Side-chain chemistry of a nanobody against N-acetylglutamate synthase

A tryptophan, set in a strand among other aromatic residues, marks the site on N-acetylglutamate synthase studied here. All complexes were modelled, and every binding outcome was predicted from them rather than measured.

Target sequence: MSRSLDGLVLAPVADQAPGQVGTRTRFTYHEEDGVIWADYAGGDVVRGHLVGTREGDRLDFRYVQLKHDGTTSSGHCVSTVLALPDGRVRLEETWSWESQEGSGTSVVEQVTEHDG

Starting nanobody: QLQLVESGGGLVQAGGSMRLSCAASGFTVINAMGWHRQAPGKQRELVAKIYYGTTTYDDSVKGRFTISRDNTKNTVYLQMNSLKVEDTAVYYCAAYIERRFGTDDYWGQGTQVTVSS

This is the structural model for those sequences.
């Protein structure tokens, strides 16, 4: 099992594919005894929460989020935990909405501290 | 390829009516569609949005404009009644796909609506 996610801050990776991907969202992950959870916010998301399990480098979780327009949505995500050459964590995710139609993939990576 | 094509714009007298149409092609899922407008020297602003049957309108157009969507044709319409000179703008069709962390938005090229006094 690779590095613990506990206390890590992750953010979506900017994607060159068509469409817009919010890069301002920040996830604060926690991990204890194979349980993972995170709080997130930023971009279109006022408040988001996820909870699930980790087995090896596989995360399986559900999430719920409130957007600025007052709508809520929820879904299911399976993520693969990877390590980048510089030691940062990368999550490669497959998600599907449960509250509406749609599914896709996403990538989040650990944020390093940089002067803004 | 993903496309949004607006039609129906043009010149109309104040107090008149006009109907805009926007056809979406190449999309597998569209969670919402809407109309925005941009007057010269102003920021683009939301006019109307339809999300799974729920409609939202800018206060300036409530009671005058009606958005509707034909899901079988992936087409959104904007019926504009009691038009005012202040409604003059380029009107843009938008399609929204909800991603896990945000919303991807796609835009048409726009259609000019000019309301003359």
């Amino acid at each position: 099992m690779s590095r613990s996610l506990d206390g890590l801050v992750l953010a979506p990776v900017a994607d060159q594919a068509p469409g817009q991907v919010g890069t301002r969202t920040r996830f604060t992950y926690h991990e204890e005894d194979g349980v993972i959870w995170a709080d997130y916010a930023g971009g279109d998301v006022v408040r988001g929460h996820l909870v699930g399990t980790r087995e090896g480098d596989r995360l399986d979780f559900r999430y719920v989020q409130l957007k600025h327009d007052g709508t809520t949505s929820s879904g299911h995500c399976v993520s693969t935990v990877l390590a980048l050459p510089d030691g940062r964590v990368r999550l490669e995710e497959t998600w599907s909405w449960e509250s509406q139609e749609g599914s896709g993939t996403s990538v989040v990576e650990q944020v390093t501290e940089h002067d803004g | 390829q993903l496309q949004l094509v607006e039609s129906g714009g043009g010149l109309v007298q104040a107090g008149g009516s006009m109907r805009l149409s926007c056809a979406a092609s190449g999309f597998t899922v569209i969670n919402a569609m809407g109309w925005h407008r941009q007057a010269p020297g102003k920021q683009r602003e939301l006019v109307a949005k339809i999300y799974y049957g729920t409609t939202t309108y800018d206060d300036s157009v409530k009671g005058r404009f009606t958005i509707s969507r034909d899901n079988t044709k992936n087409t959104v319409y904007l019926q504009m009644n009691s038009l005012k000179v202040e409604d003059t703008a380029v009107y843009y069709c938008a399609a929204y796909i909800e991603r896990r962390f945000g919303t991807d938005d796609y835009w048409g090229q726009g259609t000019q609506v000019t309301v003359s006094s």

Numbering is sequential along each chain. Initially, the binder's CDR3 residues R99 and R100 rested against that tryptophan, target W95, while CDR1 and CDR2 met the target loop carrying Q100 and E101. Each candidate was made from the best design so far, called the working design.

1. Introduced together, R99→K and D104→T were a predicted setback for binding. Binder R99 had lain against target W95, while D104 only grazed target P18, G19 and Q20. Keeping the positive charge at 99 was evidently insufficient, but the candidate could not be placed reliably, and neither edit could be blamed alone.

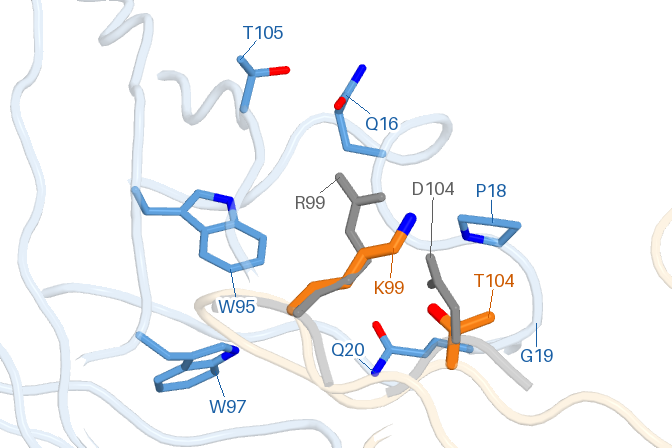
R99→K and D104→T near target W95 and P18, with old side chains gray, new ones orange and target residues blue. The close-ups each come from a single predicted structure, whose polar contacts are dashed; the text counts only contacts that most of the models share.

2. This candidate carried G102→Y, which outperformed the working design in predicted binding. The CDR3 glycine had scarcely reached target D44, whereas tyrosine settled against target A17 and G22. The added surface probably outweighed the loss of packing between binder E98 and target W97. The edit was kept.

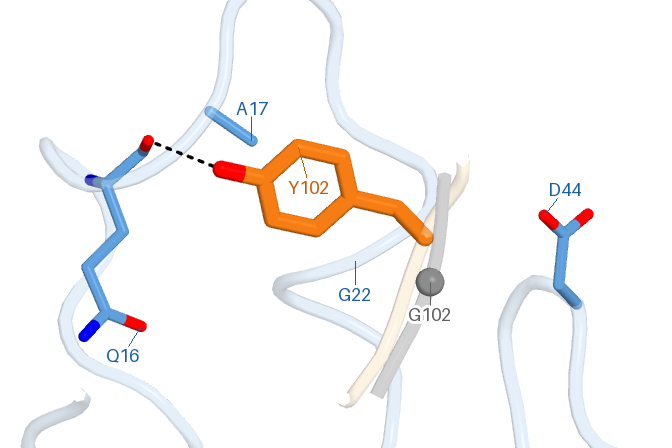
G102→Y with target A17, G22 and D44.

3. In silico, the N31→S variant's affinity declined relative to the working design. In CDR1, asparagine had hydrogen-bonded to the backbone of target E101. Serine, presumably too short, held no lasting contact. Gains at binder E98 and T103 did not compensate, and N31 stayed.

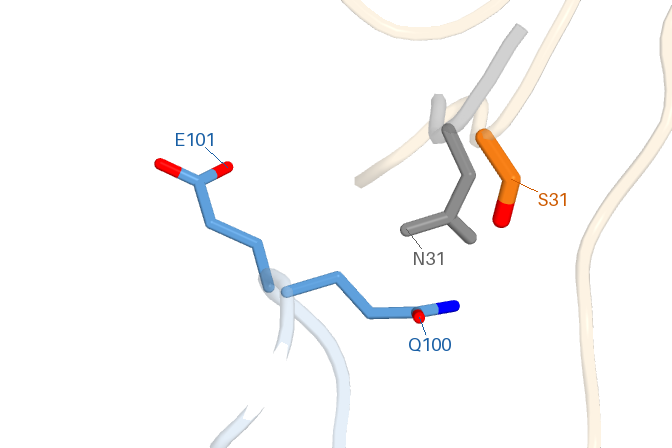
N31→S beside target Q100 and E101.

4. Y52→L, F101→V and Y102→W were together predicted to be roughly neutral for binding, and were not kept. Leucine preserved the CDR2 contact with target Q100. Valine exchanged target P12, F27, S106 and V108 for T25, Y40 and V45, while tryptophan added target Q16 and Q20. Binder R100 gained hydrogen bonds but lost its salt bridge to target E93, so gains and losses may have cancelled.

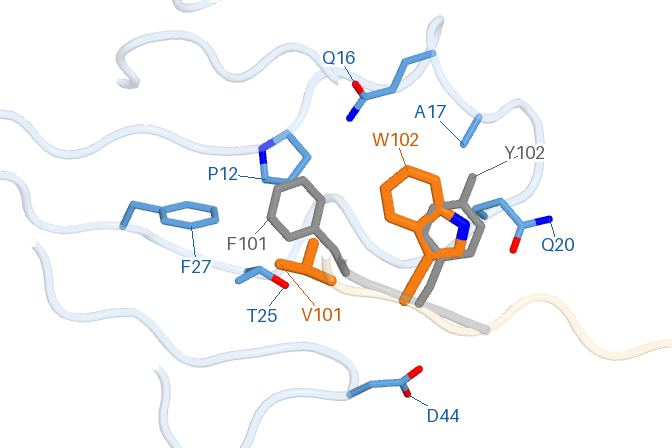
F101→V and Y102→W among target P12, A17, T25 and F27.

5. The combination of V29→Q, Y51→L and R99→V was a large setback for predicted binding. Binder V29 had leaned on target E101 and R99 on target W95, while Y51 only brushed target Q100. No dependable complex emerged to show which edit mattered, and all were dropped.

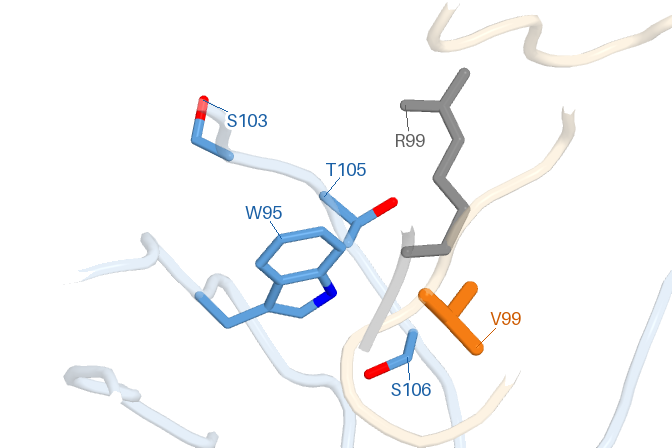
R99→V near target W95 and T105.

6. Carrying R100→Y, the binder about matched the working design in modelled binding. Tyrosine retained the packing against target F61, Y63 and W95 and the backbone hydrogen bond to target Q65. It added target Y40 but gave up the salt bridge to target E93, suggesting that ring packing could replace the charge pair. Arginine remained.

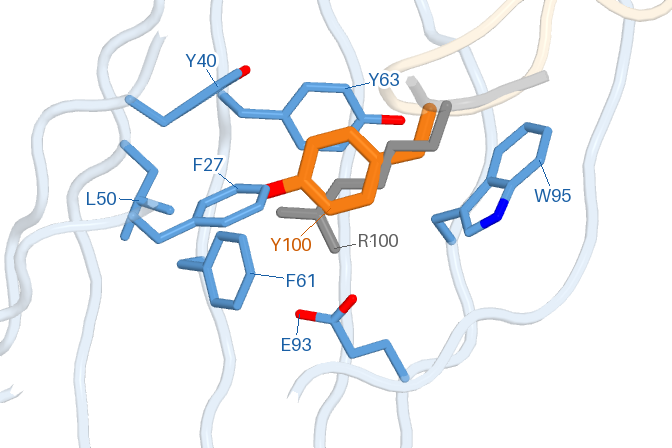
R100→Y among target Y40, F61, Y63, E93 and W95.

7. With Y51→K, R100→F and F101→Y, computed affinity improved over the working design. In CDR2, lysine reached target T71 and hydrogen-bonded to it. Phenylalanine kept arginine's aromatic partners and also packed against target F27, Y40, C77 and E93, plausibly suiting this largely nonpolar pocket. Tyrosine added target T25, and binder K49 paired with target D69. All three edits were carried forward, their contributions unresolved.

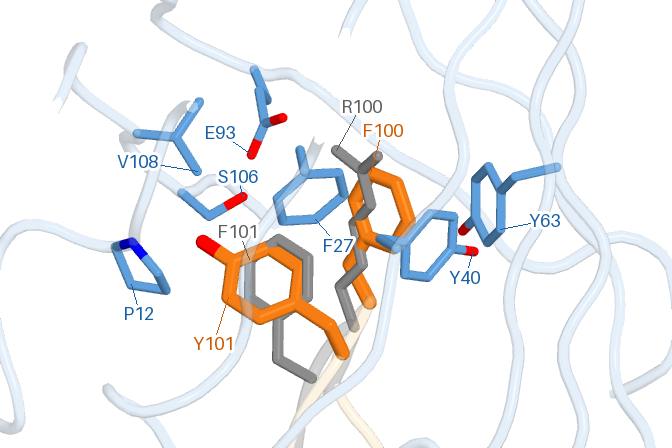
R100→F and F101→Y with target P12, F27, Y40 and Y63.

8. E98→M was predicted to be detrimental to binding and was discarded. Glutamate had formed a salt bridge with target K67, hydrogen-bonded to target Q100 and lain against target W97. Methionine kept only the backbone hydrogen bond to W97, and binder K49 lost its pairing with target D69. These contacts apparently outweighed any repulsion between glutamate and D69.

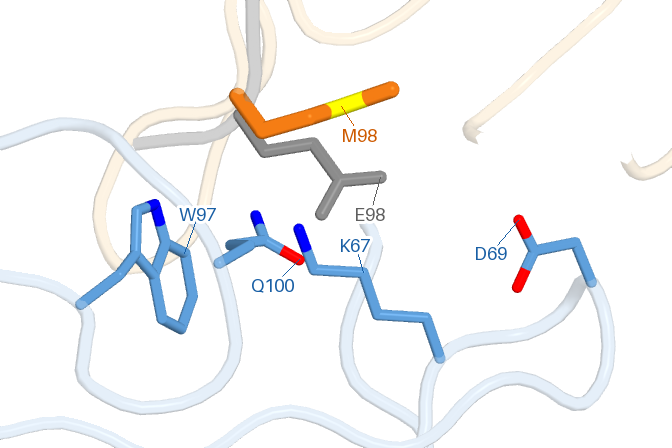
E98→M beside target K67, D69, W97 and Q100.

9. Introduced into CDR3, Y101→R and Y102→H set predicted binding back, and neither was retained. Arginine gained a salt bridge to target E93 and a hydrogen bond to target Y29, but histidine lost target G22. Binder F100 also lost its contacts with target Y40 and Q65, so the pair may have unsettled the loop.

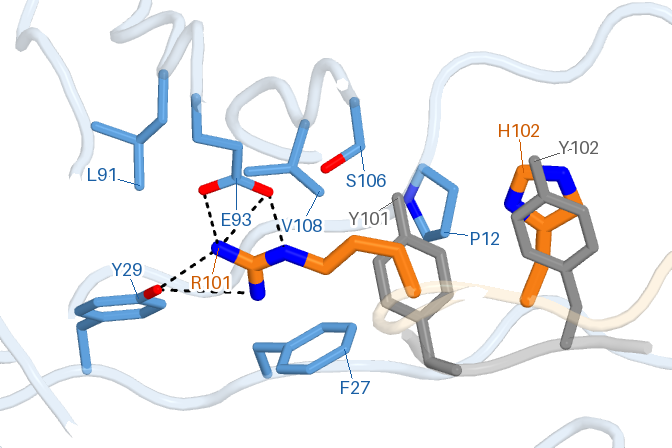
Y101→R and Y102→H with target F27, Y29 and E93.

10. A candidate bearing N31→R, Y101→W and D104→L fell far below the working design in predicted binding. Arginine traded the backbone of target E101 for target Q100, tryptophan hydrogen-bonded to target E93, and leucine met target Q20. However, binder V29 and Y52 lost their packing on target E101 and Q100. A disturbed hold on that loop may have been the cost, and the set was dropped.

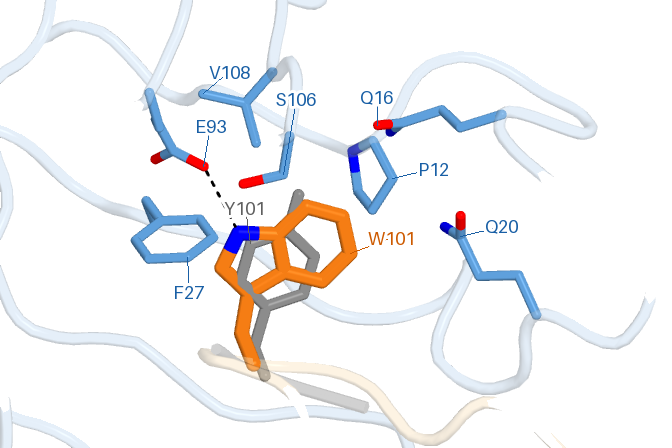
Y101→W among target P12, F27, E93 and V108.

11. In silico, the Y101→F variant's affinity was about level with the working design. The ring still covered target P12, T25, F27, S106 and V108, implying that the hydroxyl contributed little in this setting. Tyrosine stayed.

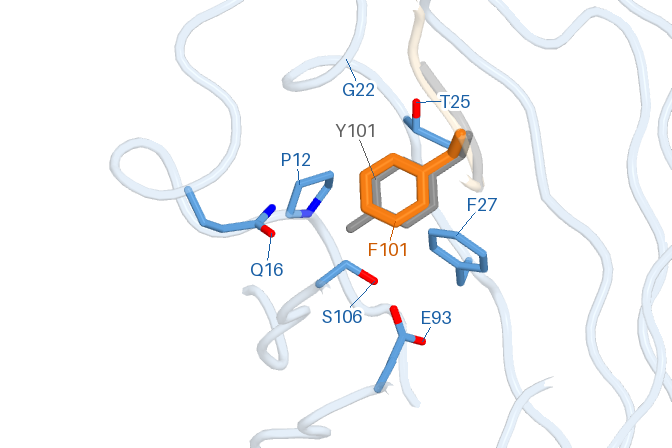
Y101→F with target P12, T25, F27 and S106.

12. Y52→F, R99→Y and D104→N were jointly predicted to be strongly detrimental to binding, and were set aside. The new rings still met target Q100 and W95, respectively, and asparagine engaged target P18 and G19. Binder E98 stopped packing against target W97, but the contacts did not explain so large a decline.

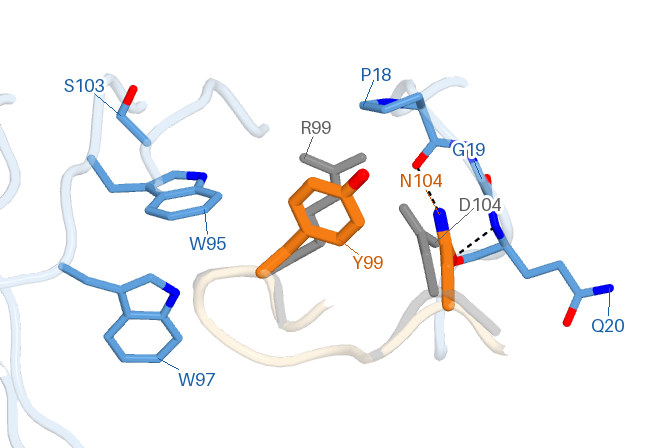
R99→Y and D104→N near target P18, G19 and W95.

13. Made together, K51→R and Y102→S improved predicted binding, and both entered the working design. Arginine stayed against target T71 while hydrogen-bonding to target Q100. Serine left target G22 and only skimmed target D44. New hydrogen bonds joined binder R99 to the target T105 backbone and binder Y101 to target E93. These bonds may have repaid the lost ring, although neither edit was tested alone.

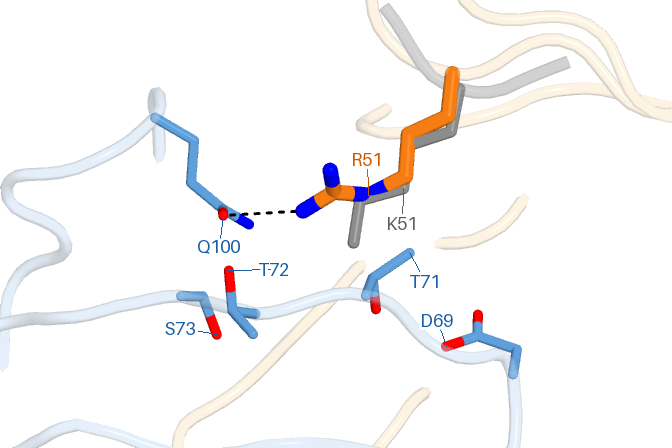
K51→R beside target D69, T71 and Q100.

14. The binder carrying E98→L, R99→Q and T103→S greatly underperformed the working design in modelled binding. Binder E98 had hydrogen-bonded to target W97 and Q100, R99 had engaged target W95 and T105, and T103 had bonded to target D44 and K67. The candidate's placement was too uncertain to reveal what survived, and it was abandoned.

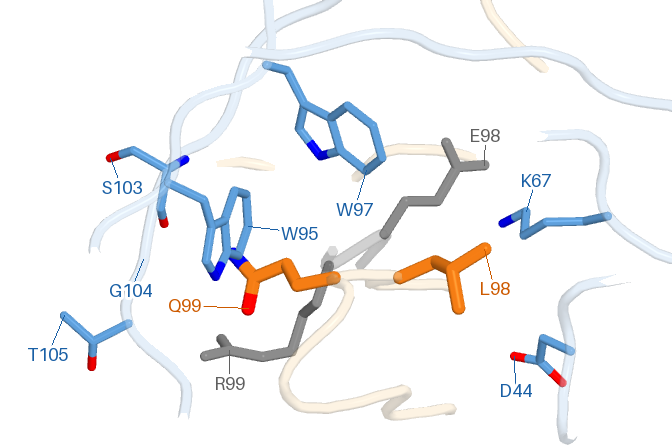
R99→Q and E98→L, laid onto the earlier design's pose, near target K67, W95 and W97.

15. With E98→R and F100→L, computed affinity declined steeply, leaving the working design unchanged. The first edit reversed a charge near target K67, and the second removed the ring nested among target F27, Y40, F61, Y63 and W95. Either could have been costly, but no trustworthy arrangement of the complex was obtained.

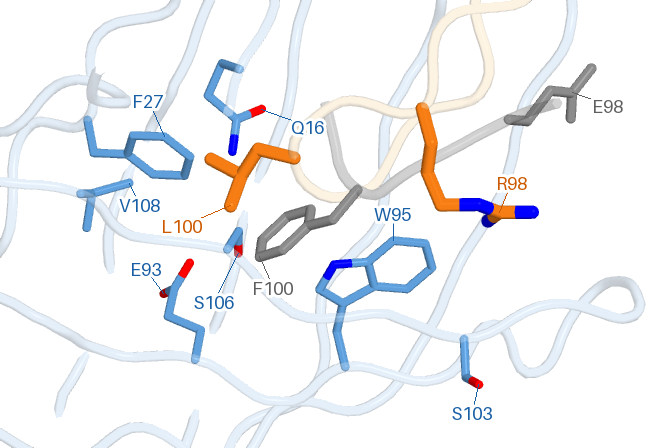
F100→L and E98→R with target F27, E93 and W95.

16. R51→Y, F100→R and Y101→F were predicted to harm binding severely, and were rejected. Tyrosine lost target T71 and hardly reached target Q100. Arginine restored the salt bridge to target E93 but surrendered target F27, Y40 and C77, while phenylalanine lacked the hydrogen bonds to target E93 and S106. Reverting to the starting residues apparently weakened several parts of the modelled interface at once.

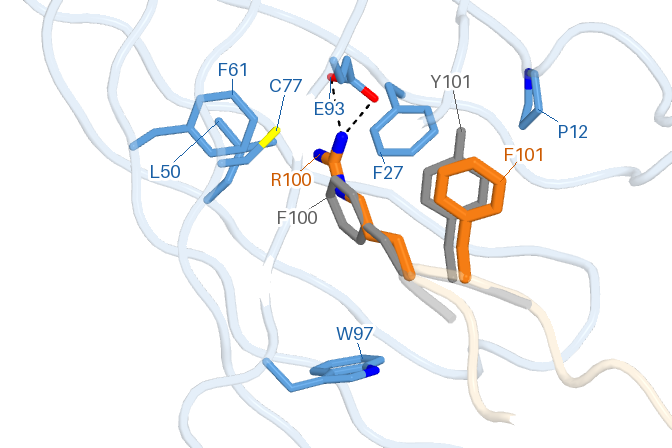
F100→R and Y101→F among target F27, F61, C77 and E93.

The best design was candidate 13, whose predicted binding far exceeded that of the start. Its net edits were Y51→R, R100→F, F101→Y and G102→S.

Final sequence: QLQLVESGGGLVQAGGSMRLSCAASGFTVINAMGWHRQAPGKQRELVAKIRYGTTTYDDSVKGRFTISRDNTKNTVYLQMNSLKVEDTAVYYCAAYIERFYSTDDYWGQGTQVTVSS

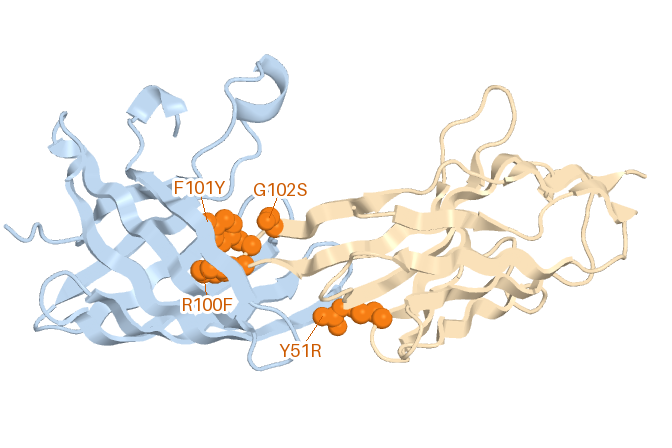
The final complex, with the target pale blue, the binder pale orange and side chains differing from the start as orange spheres.

Against this target, the predictions favored an aromatic pair in CDR3: phenylalanine at binder position 100, in the pocket lined by target F61, Y63 and W95, and tyrosine or phenylalanine at 101, against target P12, F27 and V108. A salt bridge to target E93 appeared dispensable. Around this core, single edits supported asparagine at binder position 31 and glutamate at 98, both hydrogen-bonding to the target's W97–E101 segment. A long, basic side chain at binder position 51 accompanied improvements, though only in combinations, and binder K49 and T103 supplied further polar contacts. At binder position 102, tyrosine bettered glycine, but serine served alongside R51.

The predictions argued against shortening binder N31, making E98 nonpolar or positive, or removing the ring of F100 from the final design. They also favored leaving binder R99 against target W95, since every candidate that replaced it fared worse. The warnings about R99, F100 and charge reversal at E98 rested on combined edits alone.